Sequence edits to a minibinder against a Corynebacterium cobalamin ABC transporter

Target sequence: MKRNAVLAGLAAFALILSGCSPSAEDSTDSSAAAERIVSLSPTATETLYEIGAGNQVVAVDSNSNVPTDAPRRDFSGFKPNPEAVLAENPDLVIASDDTNGLGEALDAVGVKLLLLPAATSFEDAYQQVEKIGEATGHRKESQQVVEEMRTGISKAVQEVPEKIRNSGLSYFHEADPSLYSAGGGTFIGQAYGLLGLKSIAGDSADYPQLSNEAVIAANPDFIFLADHGSAGGVTPEAVSARPGWNEIDAVKSNRIEPLDPDLASRWGPRLPELIRSIATVLKAYQPAHA

Starting binder sequence (89 residues): MTFEEAKKKFEDQLAKIGDFGGPSAKFQLVVALKEFFKAISEINKKFKEEGKEEFDKRAEELKKIDDIKELLKEIDKLVDEVKKKYFGE

Computed backbone of the complex, before any changes:
């Protein structure tokens, strides 16, 4: 009949069951918190330790050099050996991509895979920190880390005089010695963009290779080296010696600035450190005709 | 240096590609692959004379692939093709 049929008629029961879900949700959240984590992502490794989940980490990839005492294994982040990963008996694996059959192998034995690919924006980077916090039982700590990141980035930007940030100063970002660069729409390009810098490689989200002639003709105000510190790494002295580069304003004014390659390639809790390093360079800038 | 030693150096270089996924990661993978072809050209004359330019162009075309899993499969395919064609049975 009217009241009995409608109440027995599912929709109200389904809504009531939804209301009862809090206890199931609490049980699921409690039982879903990871206890044995393998990280195949250096960015995720930094985040795990920053939010206080380090005692849950049983293995990390070979590039996870921060913190230095993380339990590094000979794992590839791009071509992981799923059997080697599973030998660590994880209940959570964090990776930036699902390659080499990793996801299939983990799924077959009921191990959770958290995929956190390269951030496309700073908001994406913050959301990834919070996802790790949720998966590890450190949600509150992850929110605190995100707030520290936002505050640190904002402070670093505000420390650069607005006149400099509004000058449209240009840069060449050197990703490798063959003159591959980054457009302004890339993640690293967005970091430079927060400080008002303009990429000579254009505004798109690509990584073009420039010729010597193109870099010289563009005449950037800054040269940032993301390839300093690799084996055979590029130095400001080597850049200054390149044929024809002595005509570039950045070279003439010694504005050739090494970046930490790890900071320039990660999207985790040390983002404020990257922004501060660029901001420091800008604060030292001496405008022409000043 | 042997083919397998060059391949191991290539794999070690891939292991150094960090978290810069998406367009940045595929760029670094292509750079590593072209460095592998350079190393092969130093140990195999036929590849140097007949293959390197073609394989470098094919490596460059891999930048059009958006999916990292597909990209790695195509890279493996090119590496295997070099072995079969220039170091083969």
């Amino acid at each position: 009949m009217k009241r009995n049929a409608v109440l027995a008629g599912l929709a109200a029961f389904a809504l009531i069951l939804s209301g009862c879900s809090p206890s199931a949700e609490d049980s699921t959240d409690s039982s879903a918190a990871a206890e044995r984590i393998v990280s195949l992502s250096p960015t995720a490794t930094e985040t795990l330790y920053e939010i206080g989940a380090g005692n849950q980490v049983v293995a990390v990839d070979s590039n996870s050099n921060v913190p230095t005492d993380a339990p590094r294994r000979d794992f590839s982040g791009f071509k992981p050996n799923p059997e080697a990963v599973l030998a660590e008996n994880p209940d959570l694996v964090i990776a930036s991509d699902d390659t080499n059959g990793l996801g299939e192998a983990l799924d077959a034995v009921g191990v959770k895979l958290l995929l956190l690919p390269a951030a496309t924006s700073f908001e994406d980077a913050y959301q990834q920190v919070e996802k790790i916090g949720e998966a590890t039982g450190h949600r509150k700590e992850s929110q605190q880390v995100v707030e520290e990141m936002r505050t640190g980035i904002s402070k670093a930007v505000q420390e650069v005089p607005e006149k400099i940030r509004n000058s449209g100063l240009s840069y060449f970002h050197e990703a490798d010695p063959s003159l591959y660069s980054a457009g302004g729409g890339t993640f690293i390009g967005q970091a430079y963009g927060l400080l008002g810098l303009k990429s000579i490689a254009g505004d798109s989200a690509d990584y073009p290779q420039l010729s010597n002639e193109a870099v010289i003709a563009a005449n950037p105000d800054f040269i940032f080296l993301a390839d300093h510190g690799s084996a055979g790494g590029v130095t400001p002295e080597a850049v200054s010696a390149r044929p024809g580069w002595n005509e570039i304003d950045a070279v003439k004014s010694n504005r050739i600035e090494p970046l930490d390659p790890d900071l320039a390639s990660r999207w985790g809790p040390r983002l404020p450190e990257l922004i501060r390093s660029i901001a420091t360079v800008l604060k030292a800038y001496q405008p022409a005709h000043a | 240096m042997t083919f397998e030693e060059a391949k191991k150096k290539f794999e070690d270089q891939l292991a150094k590609i960090g978290d810069f996924g998406g367009p940045s990661a595929k760029f670094q993978l292509v750079v590593a692959l072209k460095e592998f072809f350079k190393a092969i050209s130093e140990i195999n004359k036929k590849f140097k004379e007949e293959g390197k330019e073609e394989f470098d162009k094919r490596a460059e075309e891999l930048k059009k692939i958006d999916d990292i899993k597909e990209l790695l499969k195509e890279i493996d395919k090119l590496v295997d093709e070099v072995k079969k064609k220039y170091f083969g049975e």

The site on the transporter consisted mostly of loops bearing aromatic, small polar and acidic side chains. In the starting binder, D19, in the loop between helices 1 and 2, hydrogen-bonded to target S41 and T43 and lay against target P42 and W267. Binder helix 1 reached target N63, helix 2 met target F78, D176, Y180 and Y207, and helix 4 rested on target F78, K79 and D97 to T99.

All structures and changes in binding described here were computed, and none was checked by experiment. Each round edited the working design, meaning the best binder up to that point. Residues belong to the binder unless marked as the target's.

1. Once A25V and E60W were in the sequence, predicted affinity was far lower than for the starting design. A25 in helix 2 had rested against target F78, while E60 in helix 3 had only grazed target Y180. Both edits added bulk, but the variant could not be placed reliably on the target, so crowding remained a conjecture. Neither edit was kept.

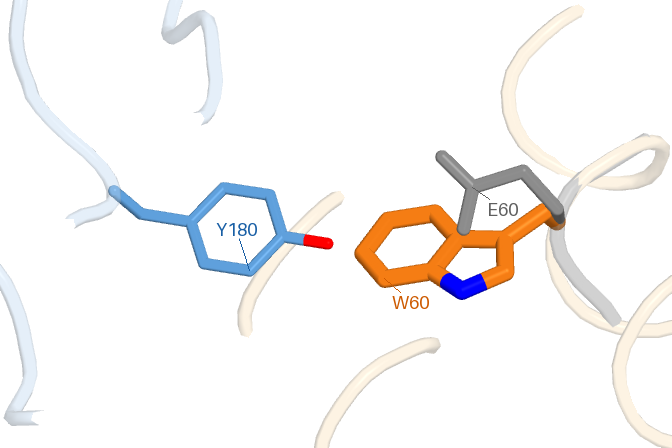
E60W near target Y180, with the variant laid onto the earlier pose, the old side chain in gray, the new one in orange and target residues in blue. The close-ups each come from a single predicted structure, whose polar contacts are dashed; a bond that most other predictions lack is treated as absent in the text.

2. When G18A and K63E were modeled, the stability of the complex was essentially unaffected. In the loop, A18 turned a marginal contact with target N63 into packing, and in helix 3, E63 hydrogen-bonded to target Y180, which the lysine had scarcely reached. The added contacts brought no evident benefit, and the working design stayed as it was.

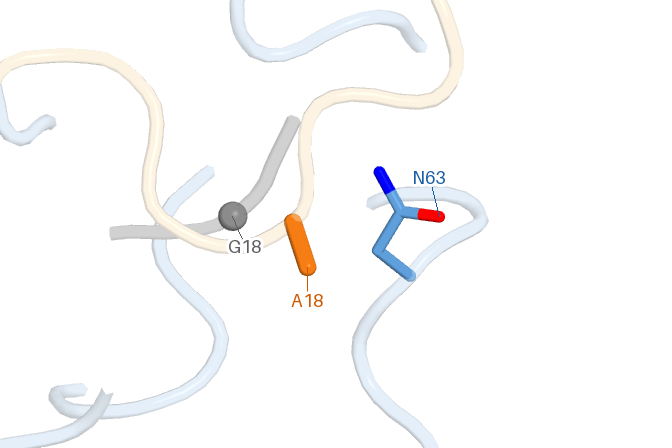
G18A beside target N63.

3. Once A15E and K16L were made in helix 1, the binder was expected to grip about as tightly as the working design. E15 exchanged a backbone hydrogen bond to target N63 for bonding and packing with target S76, while position 16 lost its faint contact with target N63. The binder shifted: P23 gained target A118 and F187, and D19 bonded to the backbone of target G77 but lost contacts with target P42, T43 and W267. Gains and losses may have canceled, and the edits were dropped.

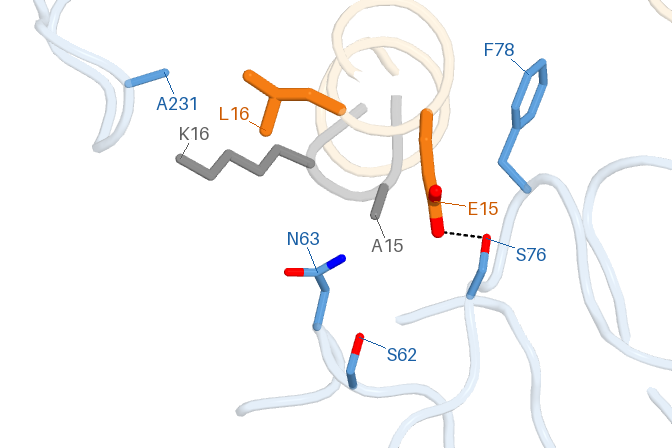
A15E and K16L with target S62, N63, S76 and F78.

4. With K16L, F27Y and L72F in the sequence, computed affinity was much lower. F27 in helix 2 had lain against target D176 and Y180, and L72 in helix 4 against target F78 and T99. No dependable bound structure emerged. Since K16L had been tolerated in round 3, the two enlarged interface residues were the likelier cause. All three edits were discarded.

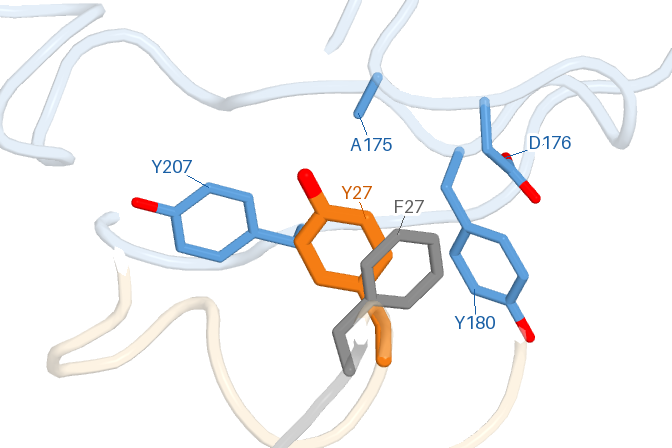
F27Y with target A175, D176, Y180 and Y207.

5. When D19F and I68L were modeled, the complex was about as stable as before. F19 gave up the aspartate's hydrogen bonds to target S41 and T43 and settled against target F78. In helix 4, L68 retained target F78 and D97 and added target T99. New nonpolar contact may have offset the lost polar bonds, but the pair was not adopted.

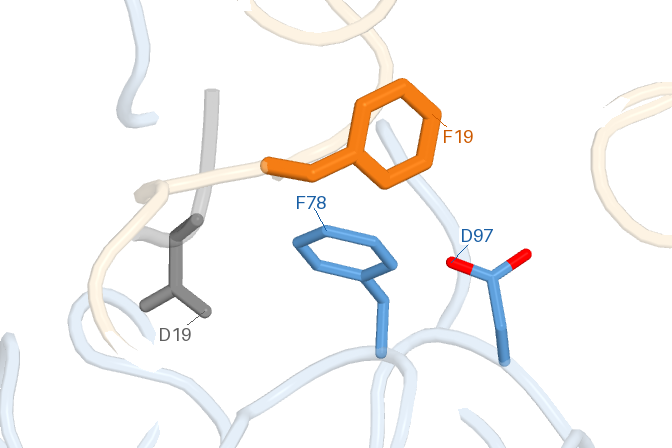
D19F near target F78 and D97, with the old binder laid onto the new pose.

6. Once L14W and K63L were made, the binder was predicted to hold the target more loosely than the working design did. L14 in helix 1 had only brushed target F78, as had K63 target Y180. The variant had no trustworthy placement, so contacts could not explain the decline, and the starting sequence was retained.

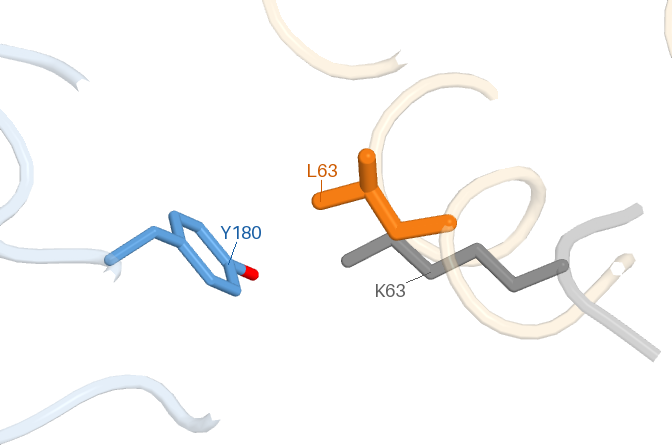
K63L near target Y180.

7. Once I17M and G21Y were in the loop, predicted affinity was about the same. M17 packed against target F78, which the isoleucine had merely skimmed. Y21 reached target S265, whereas the glycine had lain at the edge of target A118 and W267. The extra packing gave no clear advantage, and neither edit was kept.

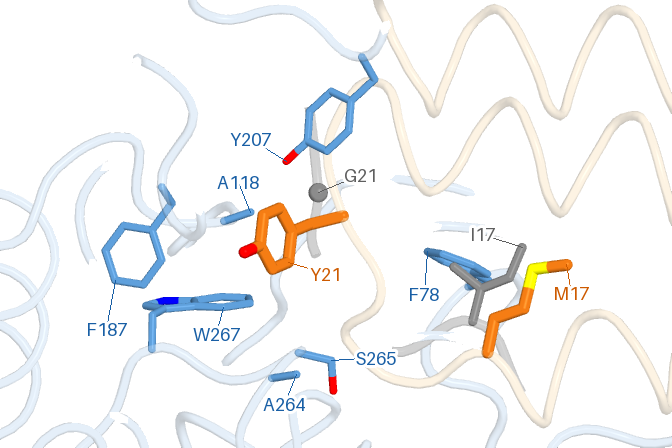
G21Y and I17M with target F78, A118, S265 and W267.

8. When P23E and K63R were modeled, the complex was stabilized. R63 replaced a glancing contact with target Y180 by a salt bridge to target D206 and a hydrogen bond to the backbone of target Y207. In helix 2, E23 kept the proline's contact with target Y207, although its negative charge lay near target D206. F20 also gained target T99, and F27 lost target D176. Arginine's ability to donate several hydrogen bonds plausibly suited this acidic loop, though its effect was not isolated. Both edits entered the working design.

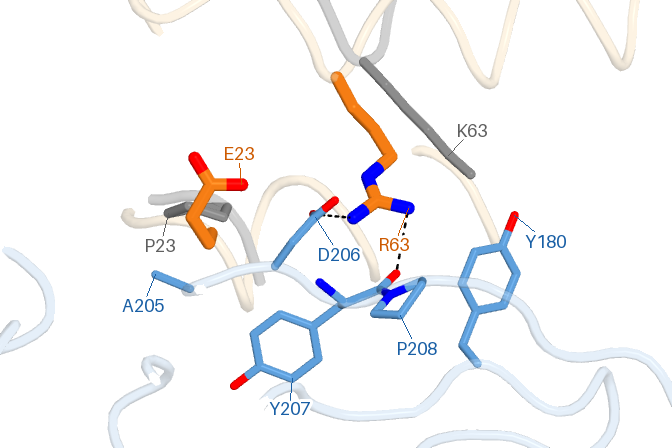
P23E and K63R with target Y180, D206 and Y207.

9. Once A15W and E35R were made, the binder was expected to grip more tightly than the working design. W15 preserved the backbone bond to target N63, hydrogen-bonded to target S62 and D74, and spread across target D74, F75 and S76. In helix 2, R35 formed a salt bridge with target D176, where the glutamate had had no lasting partner. The broad indole and complementary charge apparently outweighed losses that included the salt bridge from D76 to target K79. Both edits were carried forward.

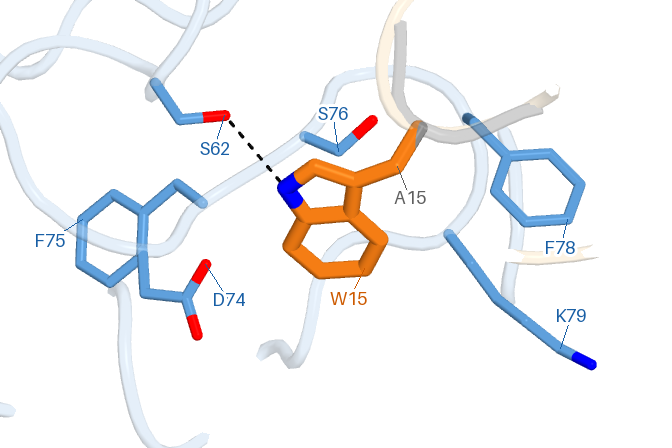
A15W with target S62, D74, F75 and S76.

10. With K16R, F20Y and G21K in the sequence, predicted affinity fell sharply. F20 had lain on target G77 and F78, with a backbone hydrogen bond to target S96, but Y20 sat against target S265 instead. K21 packed against target F78 and A118, where glycine had offered little, and R16 remained peripheral. W15 also lost its bond to target D74. Rearrangement of the binder loop was a plausible cause, and the edits were rejected.

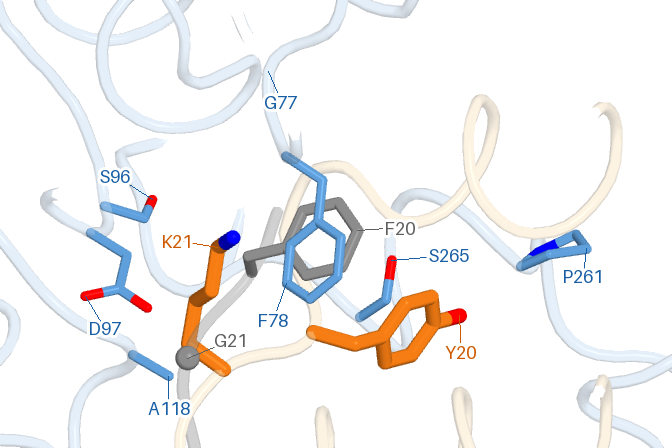
G21K and F20Y with target G77, F78, S96, A118 and S265.

11. When R63Y and D76E were modeled, the complex was destabilized. Y63 engaged target D176 and Y180 in place of target D206 and Y207, and R35 lost its pairing with target D176. In helix 4, position 76 lost only a slight contact with target K79. The disappearance of two salt bridges probably mattered more, and the working design was left unchanged.

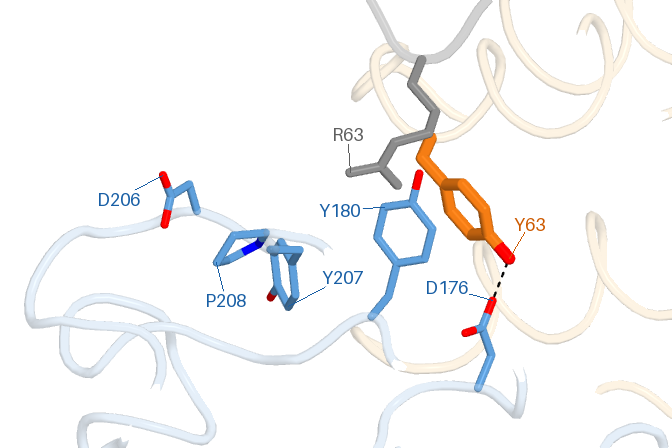
R63Y with target D176, Y180, D206 and Y207.

12. Once S24L, F27L and V31I were made in helix 2, the binder was predicted to grip far more tightly than the working design. L24 kept target Y207 and added target S265. L27 retained target Y180 and Y207 while releasing target A175 and D176, and I31, like the valine, lay against target D176 and Y180. E23 no longer sat close to target D206, and F20 picked up target T99. Aliphatic side chains of this size may have fitted the two target tyrosines better, although no single edit could be credited. All three were kept.

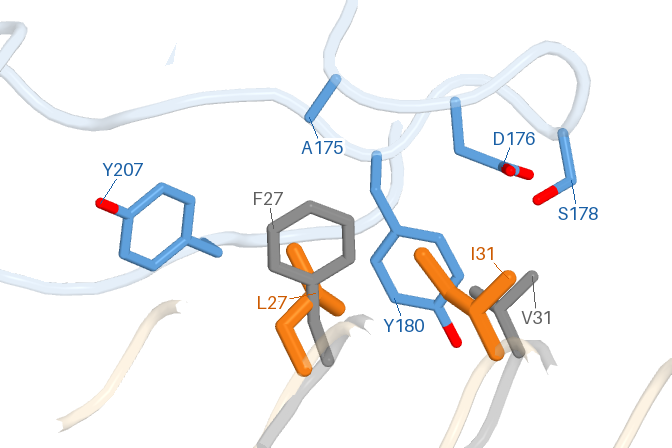
F27L and V31I with target A175, D176, Y180 and Y207.

13. Once G18E, F20Y and E60Y were in the sequence, computed affinity was far lower. Unlike the glycine, E18 packed along target S76 to F78, but it brought a like charge near target D61. Y20 again left the phenylalanine's site for target S265, and Y60 lost the hydrogen bond that E60 by then made to target Y180. D19 lost its bond to target S41 and approached target D262. Charge repulsion and loop displacement may both have contributed, and the edits were dropped.

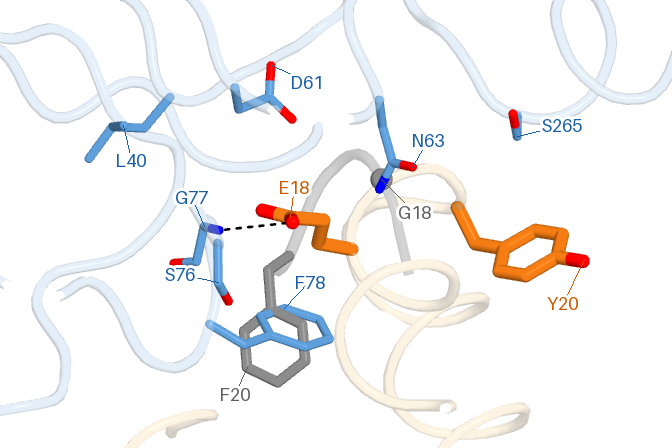
G18E and F20Y with target D61, S76, G77, F78 and S265.

14. When G22Q, L24V and E60L were modeled, the complex was strongly destabilized. Loop residue G22 had hardly contacted target A118, L24 had spanned target Y207 and S265, and E60 had bonded to target Y180. The edits removed a flexible glycine, shortened a packing side chain and eliminated a hydrogen-bond acceptor, but the binding mode was too uncertain to show which mattered. None was retained.

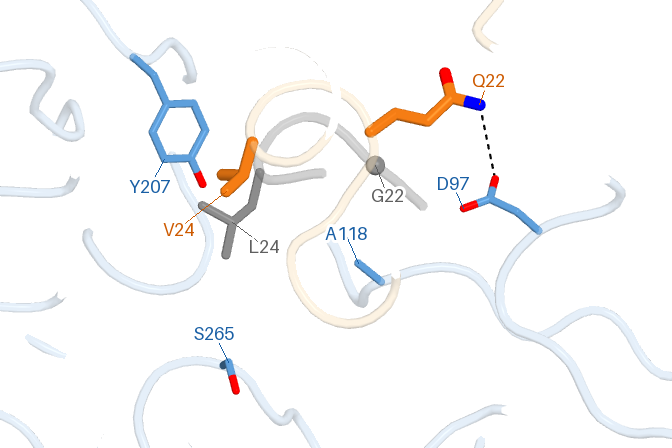
L24V and G22Q with target D97, A118, Y207 and S265.

15. Once L27I and K69R were made, the expected grip was looser than that of the working design. I27 still met target Y180 and Y207, and R69 in helix 4 still met target D98 and T99, so local contacts did not explain the result. A small shift may have been responsible, since E23 moved back near target D206 and D19 lost packing with target P42 and T43. The edits were set aside.

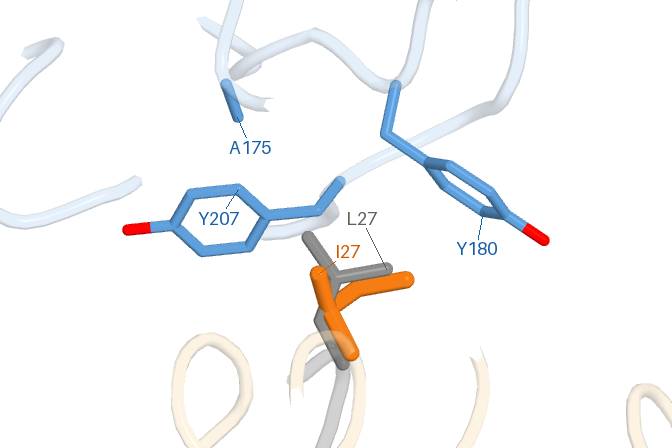
L27I with target A175, Y180 and Y207.

16. With D19L and I68S in the sequence, predicted affinity was lower. L19 lost the aspartate's network around target S41 and T43 and only grazed target S96, while S68 replaced packing against target D97 with a hydrogen bond. L14 lost target F78 as L29 gained it, and F20 lost target T99. Unlike in round 5, the edited residues supplied little packing in compensation, which may explain the difference. Neither edit was kept.

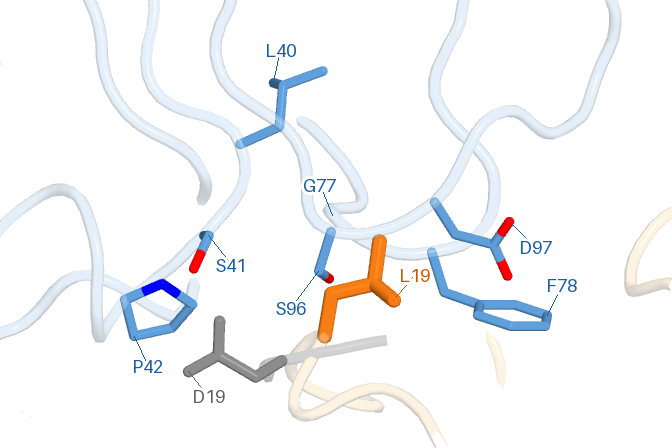
D19L with target S41, P42, F78 and S96.

The best design overall came from round 12. It carried A15W, P23E, S24L, F27L, V31I, E35R and K63R, had a confidently modeled interface, and was predicted to bind far better than the starting design.

Final binder sequence: MTFEEAKKKFEDQLWKIGDFGGELAKLQLVIALKRFFKAISEINKKFKEEGKEEFDKRAEELRKIDDIKELLKEIDKLVDEVKKKYFGE

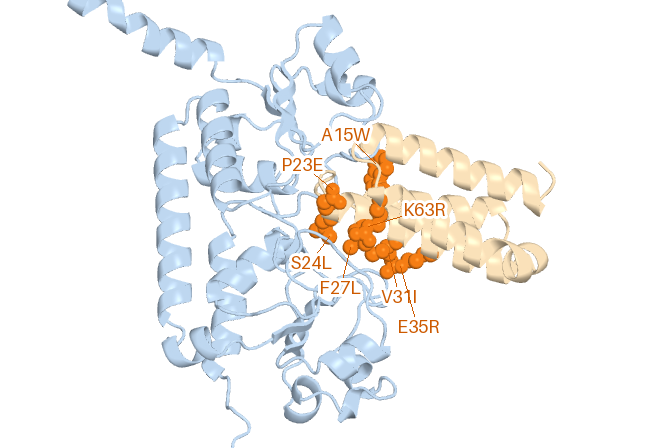
The whole final complex, with the target in pale blue, the binder in pale orange and side chains that differ from the start as orange spheres.

Against this target, the predictions favored an aliphatic face on helix 2 (L24, L27 and I31) over target Y180 and Y207, flanked by arginines at 35 and 63 to pair with target D176 and D206. They also favored a large aromatic residue at 15 across target D74 to S76. The interface further relied on F20 against target G77 and F78, hydrogen bonds from K34 and E60 to target Y180, and packing by L14, I68, K69 and L72 around target F78 and D97 to T99. At 19, aspartate suited the hydroxyls of target S41 and T43, although phenylalanine was tolerated alongside I68L.

The predictions disfavored variants with tyrosine at 20, aromatic or nonpolar residues at 60 or 63, or an acid at 18 near target D61. Even conservative pairs such as L27I with K69R could weaken modeled binding, and extra contacts alone did not ensure a gain. Because every round combined edits, these preferences for individual positions remained inferences.